Client: How does a small binder grip a surface where exposed hydrophobic side chains lie among arginines and lysines, whose charges are costly to bury? My target is the protein component of ribonuclease P from Pseudomonadota.

Target: MPSAFPPAARLHRPSEYVSALKGRRVTRGAMFVVTQPREAPSGPARLGLVVPKRQAPLAVTRNAIKRVVREAFRLRRAELPPGDLVFRLVARPEPSSLTALKRRARAEADALLRRIAP

Starting minibinder, 87 residues: GEEEEEQKEFDKLEVEVNEVEAELYAYLKENPDKPDKEKLREYGKRFFELFDSNMIELNELSVPHKDITVYFTRDSVRIEPNPSAQQ

A model of the two together, with the target as the first chain:
């Protein structure tokens, strides 16, 4: 089954972003916390991403993390329960090559999404 | 603790975002046929500034209103008809 990342799969509305961001913490790893709105979910899963400059000052780093999480989500979206999810980077990544960072971020995103999936 | 401080920051952001959304909805209600794109860009700028001041980097936002959706980027605004406007 092909998994696309259409605009409908991303959070876009400002109030929806905030609702998900301040909502219930669903799961957490070393790098990310994942939150959902407290309201009852509707519609297929959508992803919001927050990679703060405080944790990742370089744009190349932030973009690499965002791409990795989006890809992990894209591949699993059809299997996720309904509702919005926000992944937020909450720890400064260990110094490393960009390749090593992407590998660790992907491994964690996969693990966190697996915990969320039924 | 740090979680309580974080929640306080997000609660404030929520209030501010909701205020801007309410102003935007009021504007769109008063200008149903041909909202001014420069005015819409100002609303988009306010949204991005609120998220930026909370260290949240977003590149694209949108607000649905009746038969249209207003899409914001940091540099532009676009109005599109809703695909499901006819439901």
């Amino acid at each position: 089954m092909p998994s696309a990342f259409p605009p409908a799969a991303r959070l876009h509305r400002p109030s929806e972003y905030v609702s998900a961001l301040k909502g219930r913490r669903v799961t957490r790893g070393a790098m990310f916390v994942v939150t959902q709105p407290r309201e009852a979910p509707s519609g297929p899963a959508r992803l919001g991403l927050v990679v703060p400059k405080r944790q990742a000052p370089l744009a190349v780093t932030r973009n690499a993390i965002k791409r990795v999480v989006r890809e992990a989500f894209r591949l699993r979206r059809a299997e996720l329960p309904p509702g919005d999810l926000v992944f937020r980077l909450v720890a400064r990544p260990e110094p490393s090559s960009l390749t090593a960072l992407k590998r660790r971020a992907r491994a964690e995103a996969d693990a966190l999404l697996r915990r969320i999936a039924p | 603790g740090e979680e309580e401080e974080e929640q306080k920051e997000f609660d404030k952001l929520e209030v501010e975002v909701n205020e801007v959304e309410a102003e935007l909805y009021a504007y769109l209600k008063e200008n149903p046929d041909k909202p001014d794109k420069e005015k819409l860009r100002e609303y988009g700028k306010r949204f991005f500034e609120l998220f930026d001041s909370n260290m949240i980097e977003l590149n694209e936002l949108s607000v649905p209103h009746k038969d249209i959706t207003v899409y914001f980027t940091r540099d532009s605004v676009r109005i599109e008809p809703n695909p499901s406007a006819q439901q």

Consultant: It has to repay the cost of displacing water with complementary shape and chemistry. All the structures and outcomes we discuss are computed predictions, and none is a measurement.

Client: The first step pairs Glu21Tyr with Leu61Lys. The binder's Glu21, in helix 1, forms a salt bridge with the target's Arg13 and hydrogen bonds to Ser15. Leu61, in strand 1, rests on the target's Pro14.

Consultant: The pair is predicted to bind much more weakly than the start, with no reliable placement on the target. Removing an acid and adding a base probably suits this cationic surface poorly, but the two effects can't be separated.

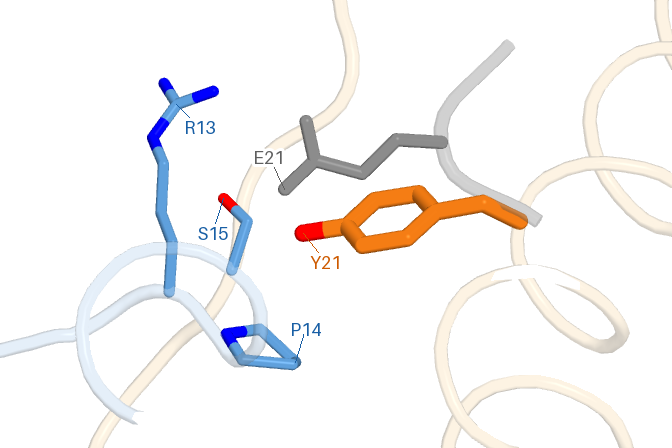
Glu21Tyr, with the old side chain gray, the new one orange, and target Arg13, Pro14 and Ser15 blue. Throughout, dashed lines are the polar contacts of just the one model drawn; the text counts only contacts that most of the models share.

Client: What about Phe10Val with Ile56Val? Phe10, in helix 1, lies against the target's Leu21, Lys22 and Arg88, and Ile56, in the binder's loop, against its Val50.

Consultant: This variant is also predicted to bind much more weakly, and no dependable complex emerges. Both side chains shrink, so lost packing at either could be responsible.

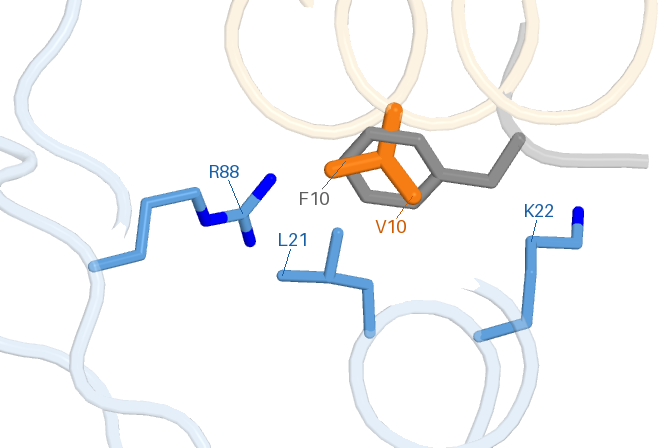
Phe10Val beside target Leu21, Lys22 and Arg88.

Client: Glu57Asn removes a loop acid that pairs with the target's Arg62 and Lys66.

Consultant: Predicted binding is about the same, so we keep the start. Asn57 touches the target's Lys53, while the binder's Glu21 and Tyr25 settle against Arg13. Those salt bridges seem dispensable in this arrangement.

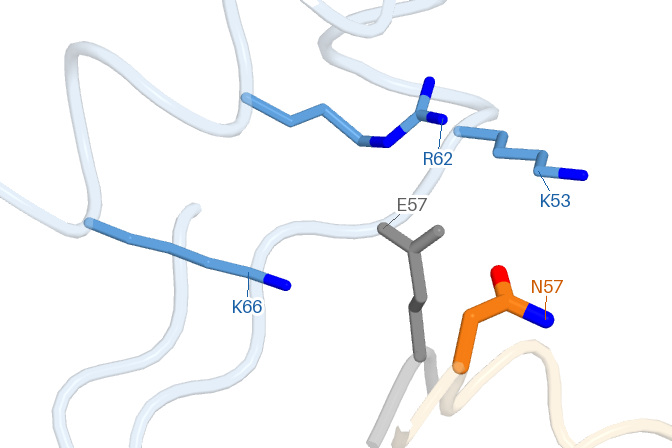
Glu57Asn near target Lys53, Arg62 and Lys66.

Client: And Met55Trp, where the loop methionine leans on the target's Lys53 and Arg54?

Consultant: Modelled binding is essentially unchanged, and Met55 stays. Tryptophan keeps only the Arg54 contact, so its bulk appears to buy little.

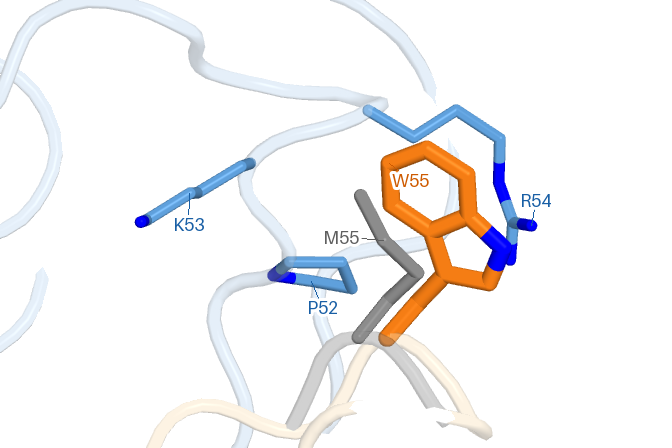
Met55Trp with target Pro52, Lys53 and Arg54.

Client: Phe51Met replaces a helix 2 ring that covers the target's Pro14 and Val18.

Consultant: It is predicted to bind about as tightly as the start and isn't adopted. Methionine touches Pro14 and Tyr17, apparently trading one hydrophobic contact for another.

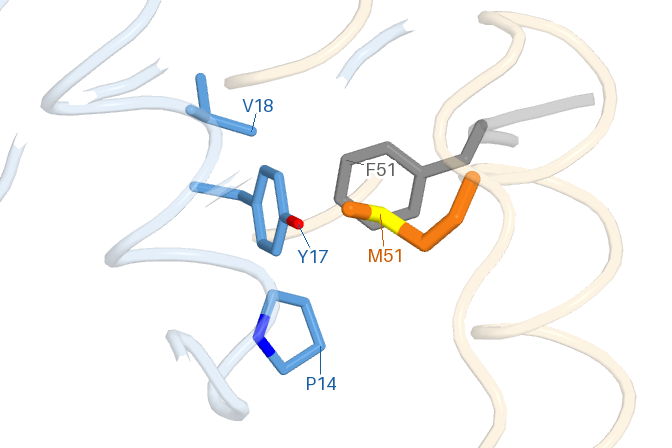
Phe51Met with target Pro14, Tyr17 and Val18.

Client: What if Glu57Lys reverses the charge facing the target's Arg62 and Lys66?

Consultant: Then the design is predicted to bind more weakly. The salt bridges give way to a backbone hydrogen bond with Lys66. Since neutral asparagine is tolerated, repulsion is the likely cost.

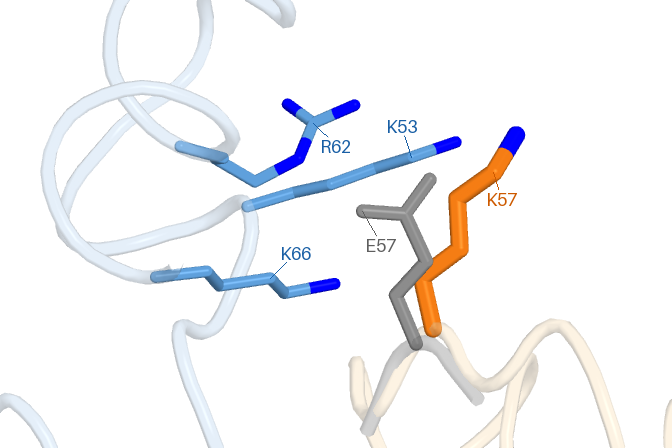
Glu57Lys near target Lys53, Arg62 and Lys66.

Client: Next come Glu14Tyr and Ser62Tyr. Glu14, in helix 1, touches the target's Val18 and pairs with Lys22. Ser62, in strand 1, bonds backbone to backbone with the target's His12.

Consultant: Together they leave predicted binding about level, so the start remains the best design so far. Tyr14 spreads over the target's Ser15, Val18, Ser19 and Lys22, and Tyr62 keeps its backbone bond while leaning on His12. Added packing may offset the lost salt bridge.

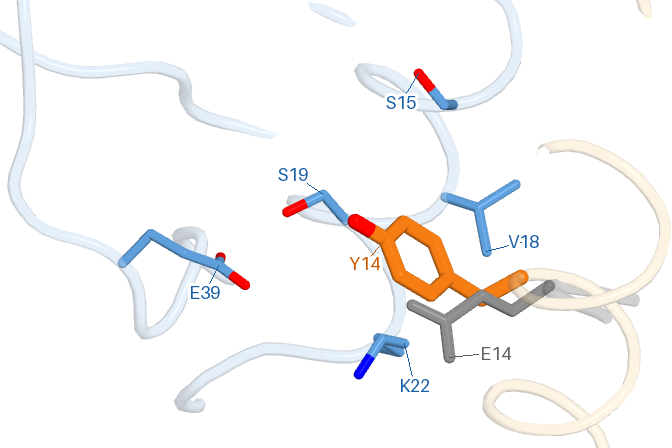
Glu14Tyr with target Ser15, Val18, Ser19, Lys22 and Glu39.

Client: And Ser62Tyr alone, at that backbone link to His12?

Consultant: Alone, it is predicted to bind more weakly. The ring again touches His12, but the binder's Glu57 loses its bridge to Lys66. This suggests that Tyr14 compensates for Tyr62 in the pair.

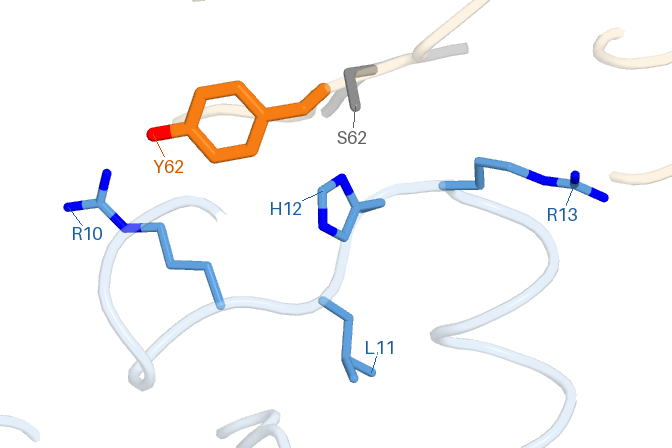
Ser62Tyr beside target Arg10, Leu11, His12 and Arg13.

Client: Glu14Met comes with Met55Gly, replacing the acid on the target's Val18 and Lys22 and the side chain on its Lys53 and Arg54.

Consultant: This design is predicted to bind more tightly, and both mutations carry forward. Met14 covers the target's Ser15, Val18, Ser19 and Lys22, while Gly55 only grazes Pro52. Methionine may suit the nonpolar patch around Val18, and glycine may free the loop, but neither can take sole credit.

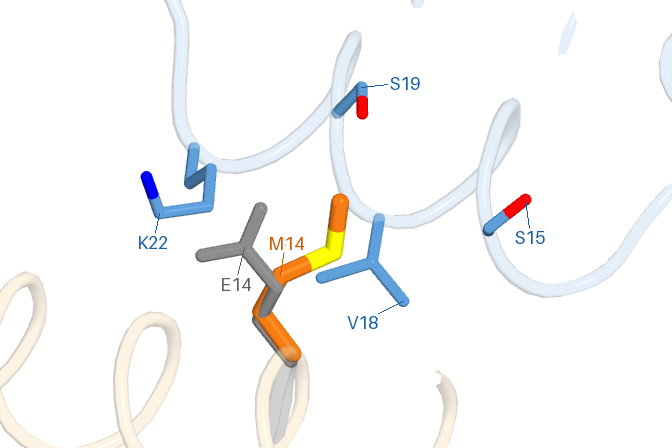
Glu14Met against target Ser15, Val18, Ser19 and Lys22.

Client: From there, what about Glu3Trp with Gly55Leu? Glu3, early in helix 1, pairs with the target's Arg25, and Gly55 has just that glancing contact.

Consultant: They are predicted to bind much more weakly than the best design so far. Trp3 lies on the target's Val26 and Thr35, Leu55 hardly reaches the target, and the binder's Phe10 leaves Arg88. Lost charge pairing or a stiffer loop could be to blame.

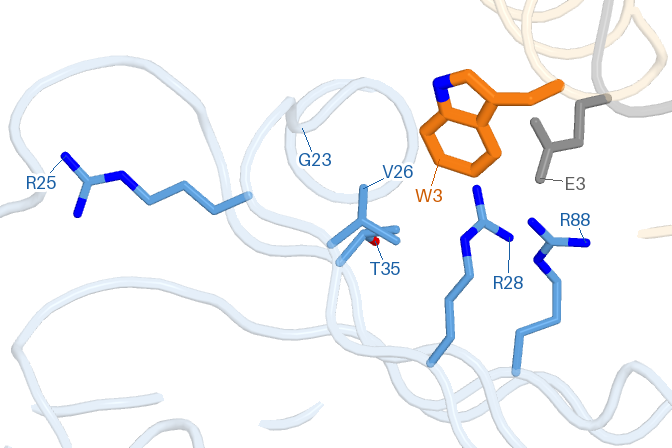
Glu3Trp with target residues including Arg25, Val26, Thr35 and Arg88.

Client: Gln7Glu adds an acid to helix 1, where glutamine hydrogen bonds to the backbone of the target's Lys22.

Consultant: It is predicted to bind more weakly. Glu7 finds no lasting partner. Glutamine's amide can donate a hydrogen bond and a carboxylate cannot, which may outweigh general attraction to a basic target.

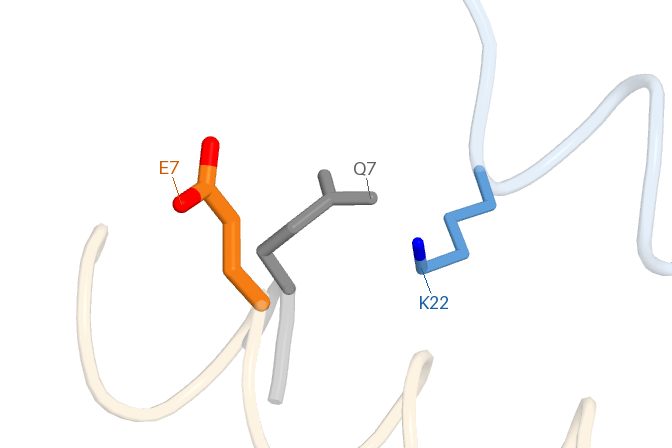
Gln7Glu beside target Lys22.

Client: How does Glu21Leu fare, replacing the acid that starts out bonded to the target's Arg13 and Ser15?

Consultant: The leucine variant is predicted to bind much more weakly. It touches Pro14 and Ser15, but its side chain cannot hydrogen bond, and the binder's Gln7 and Phe10 lose hold of Lys22. This spot seems to need a polar partner.

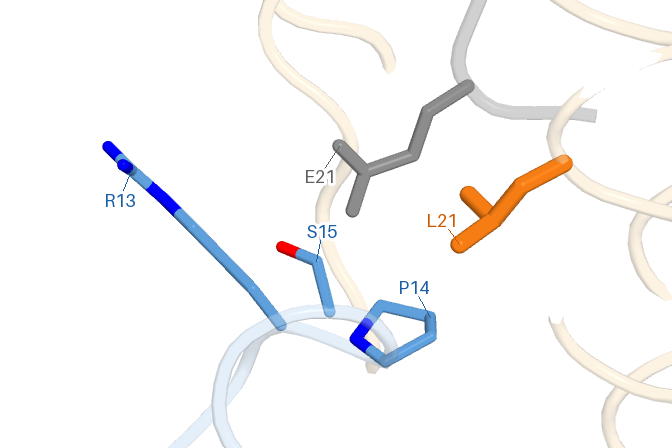
Glu21Leu with target Arg13, Pro14 and Ser15.

Client: Phe10Leu swaps the ring on the target's Leu21, Lys22 and Arg88 for a branched chain.

Consultant: That is predicted to bind more weakly. Leu10 holds Leu21 and Lys22 but misses Arg88, probably lacking the reach and flat face that let a ring lie against arginine.

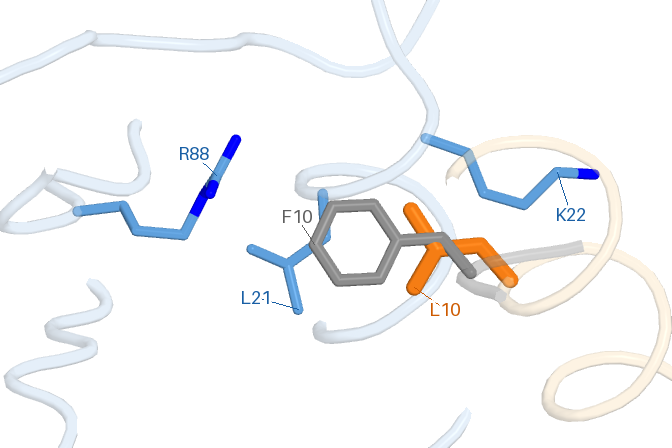
Phe10Leu with target Leu21, Lys22 and Arg88.

Client: And Phe51Val? In the best design so far, that ring touches the target's Pro14, Tyr17 and Val18.

Consultant: With valine, the design is predicted to bind more tightly, so we keep it. Val51 scarcely meets Pro14, but the binder's loop gains contacts: Gly55 bonds backbone to backbone with the target's own Val51, Ile56 rests on Tyr17, and the Glu57 backbone bonds to Tyr17. Removing bulk plausibly lets the loop settle, which the longer methionine may not have allowed in the starting design.

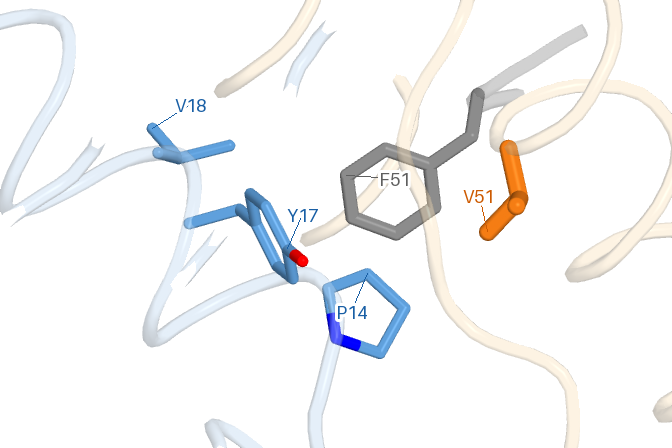
Phe51Val with target Pro14, Tyr17 and Val18.

Client: Asn54Val changes a helix 2 residue that only brushes the target's Val50.

Consultant: It is predicted to bind more weakly. Val54 merely skims Val50 and Pro52, while helix 1 loses contacts with the target's Val18, Lys22 and Arg25. The local contacts don't explain why.

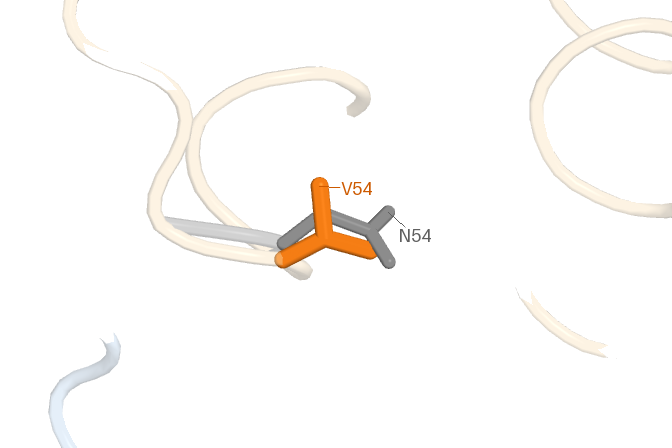
Asn54Val, with no target residue close enough to draw.

Client: What does Glu57Asn do now? Glu57 pairs with the target's Lys66 and Arg70, lies against Leu49, and makes backbone hydrogen bonds to Tyr17 and Leu49.

Consultant: This time it is predicted to bind much more weakly. The binder shifts, Asn57 makes only faint contact with the target's Val50 and Arg88, and the binder's Glu3 and Glu6 lose their bridges to Arg25. The once dispensable glutamate seems to have become an anchor, so a mutation's earlier result needn't hold after its surroundings change.

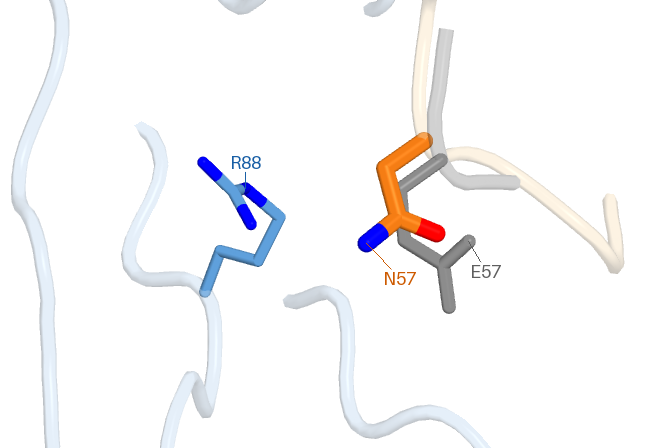
Glu57Asn near target Arg88, with the old binder laid onto the new pose.

Client: Leu61Thr puts a small polar side chain where leucine rests on the target's Pro14.

Consultant: It is predicted to bind more tightly and becomes the best design so far. Thr61 still touches Pro14 and adds a hydrogen bond to the backbone of His12, while the binder's Ser62 moves its backbone bond from His12 to Arg13. Threonine's methyl and hydroxyl probably suit a proline beside exposed backbone.

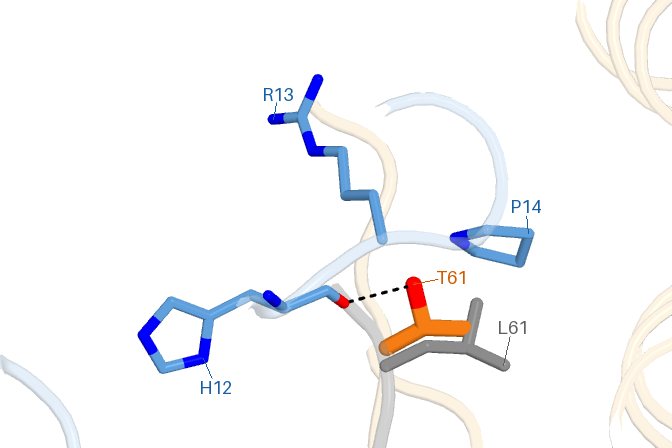
Leu61Thr with target His12, Arg13 and Pro14.

Client: And Glu57Lys on this design, with the acid still against the target's Leu49, Lys66 and Arg70?

Consultant: It is predicted to bind much more weakly, with no trustworthy bound arrangement. Repulsion from Lys66 and Arg70 likely dislodges the loop.

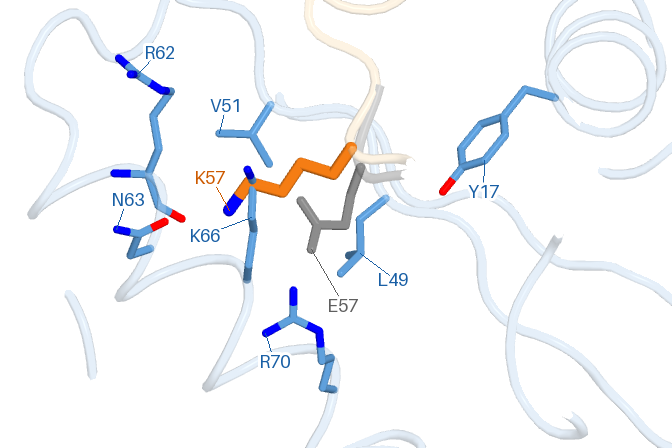
Glu57Lys laid onto the earlier design's pose, near target Tyr17, Leu49, Lys66 and Arg70.

Client: Which design comes out best overall?

Consultant: The one carrying Glu14Met, Phe51Val, Met55Gly and Leu61Thr. It is predicted to bind much more tightly than the start, with a confidently modelled interface.

Final design: GEEEEEQKEFDKLMVEVNEVEAELYAYLKENPDKPDKEKLREYGKRFFELVDSNGIELNETSVPHKDITVYFTRDSVRIEPNPSAQQ

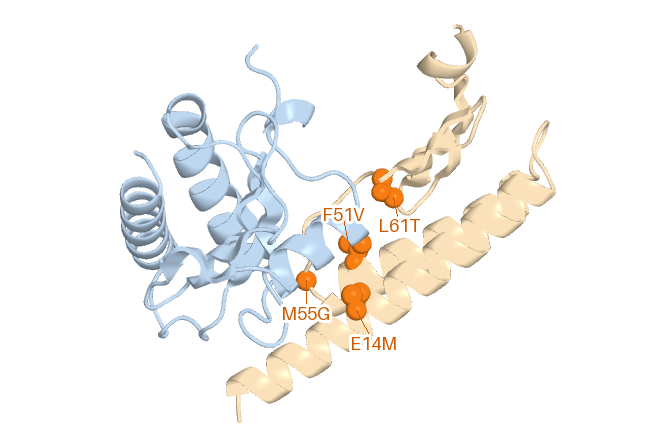
The final complex, with the target pale blue, the binder pale orange, and side chains that differ from the start as orange spheres.

Client: So what does this target want from a binder?

Consultant: The predictions favor a hydrophobic helix face bordered by acids. The binder's Leu13, Met14 and Val17 gather around the target's Val18, and an aromatic Phe10 spans Leu21, Lys22 and Arg88. Around them, the binder's Glu6 pairs with Arg25 and Arg88, Glu9 with Arg54, and Asp11 with Lys22, while Glu21 hydrogen bonds to Ser15.

They also favor a loop that reaches the target's backbone, with a small side chain at binder position 51, glycine at 55 (introduced together with Met14), and Glu57 facing the target's Lys66 and Arg70. Beyond it, the binder's Leu58 and Thr61 cover the stretch from His12 to Pro14, with threonine both packing and hydrogen bonding.

In the binder, they argue against a positive charge at 57, or losing that acid once the loop is seated, and against a nonpolar residue at 21 or a smaller one at 10. Tyrosine at 62, valine at 54 and glutamate at 7 are also disfavored: even on this basic surface, an added acid seems to need a specific partner.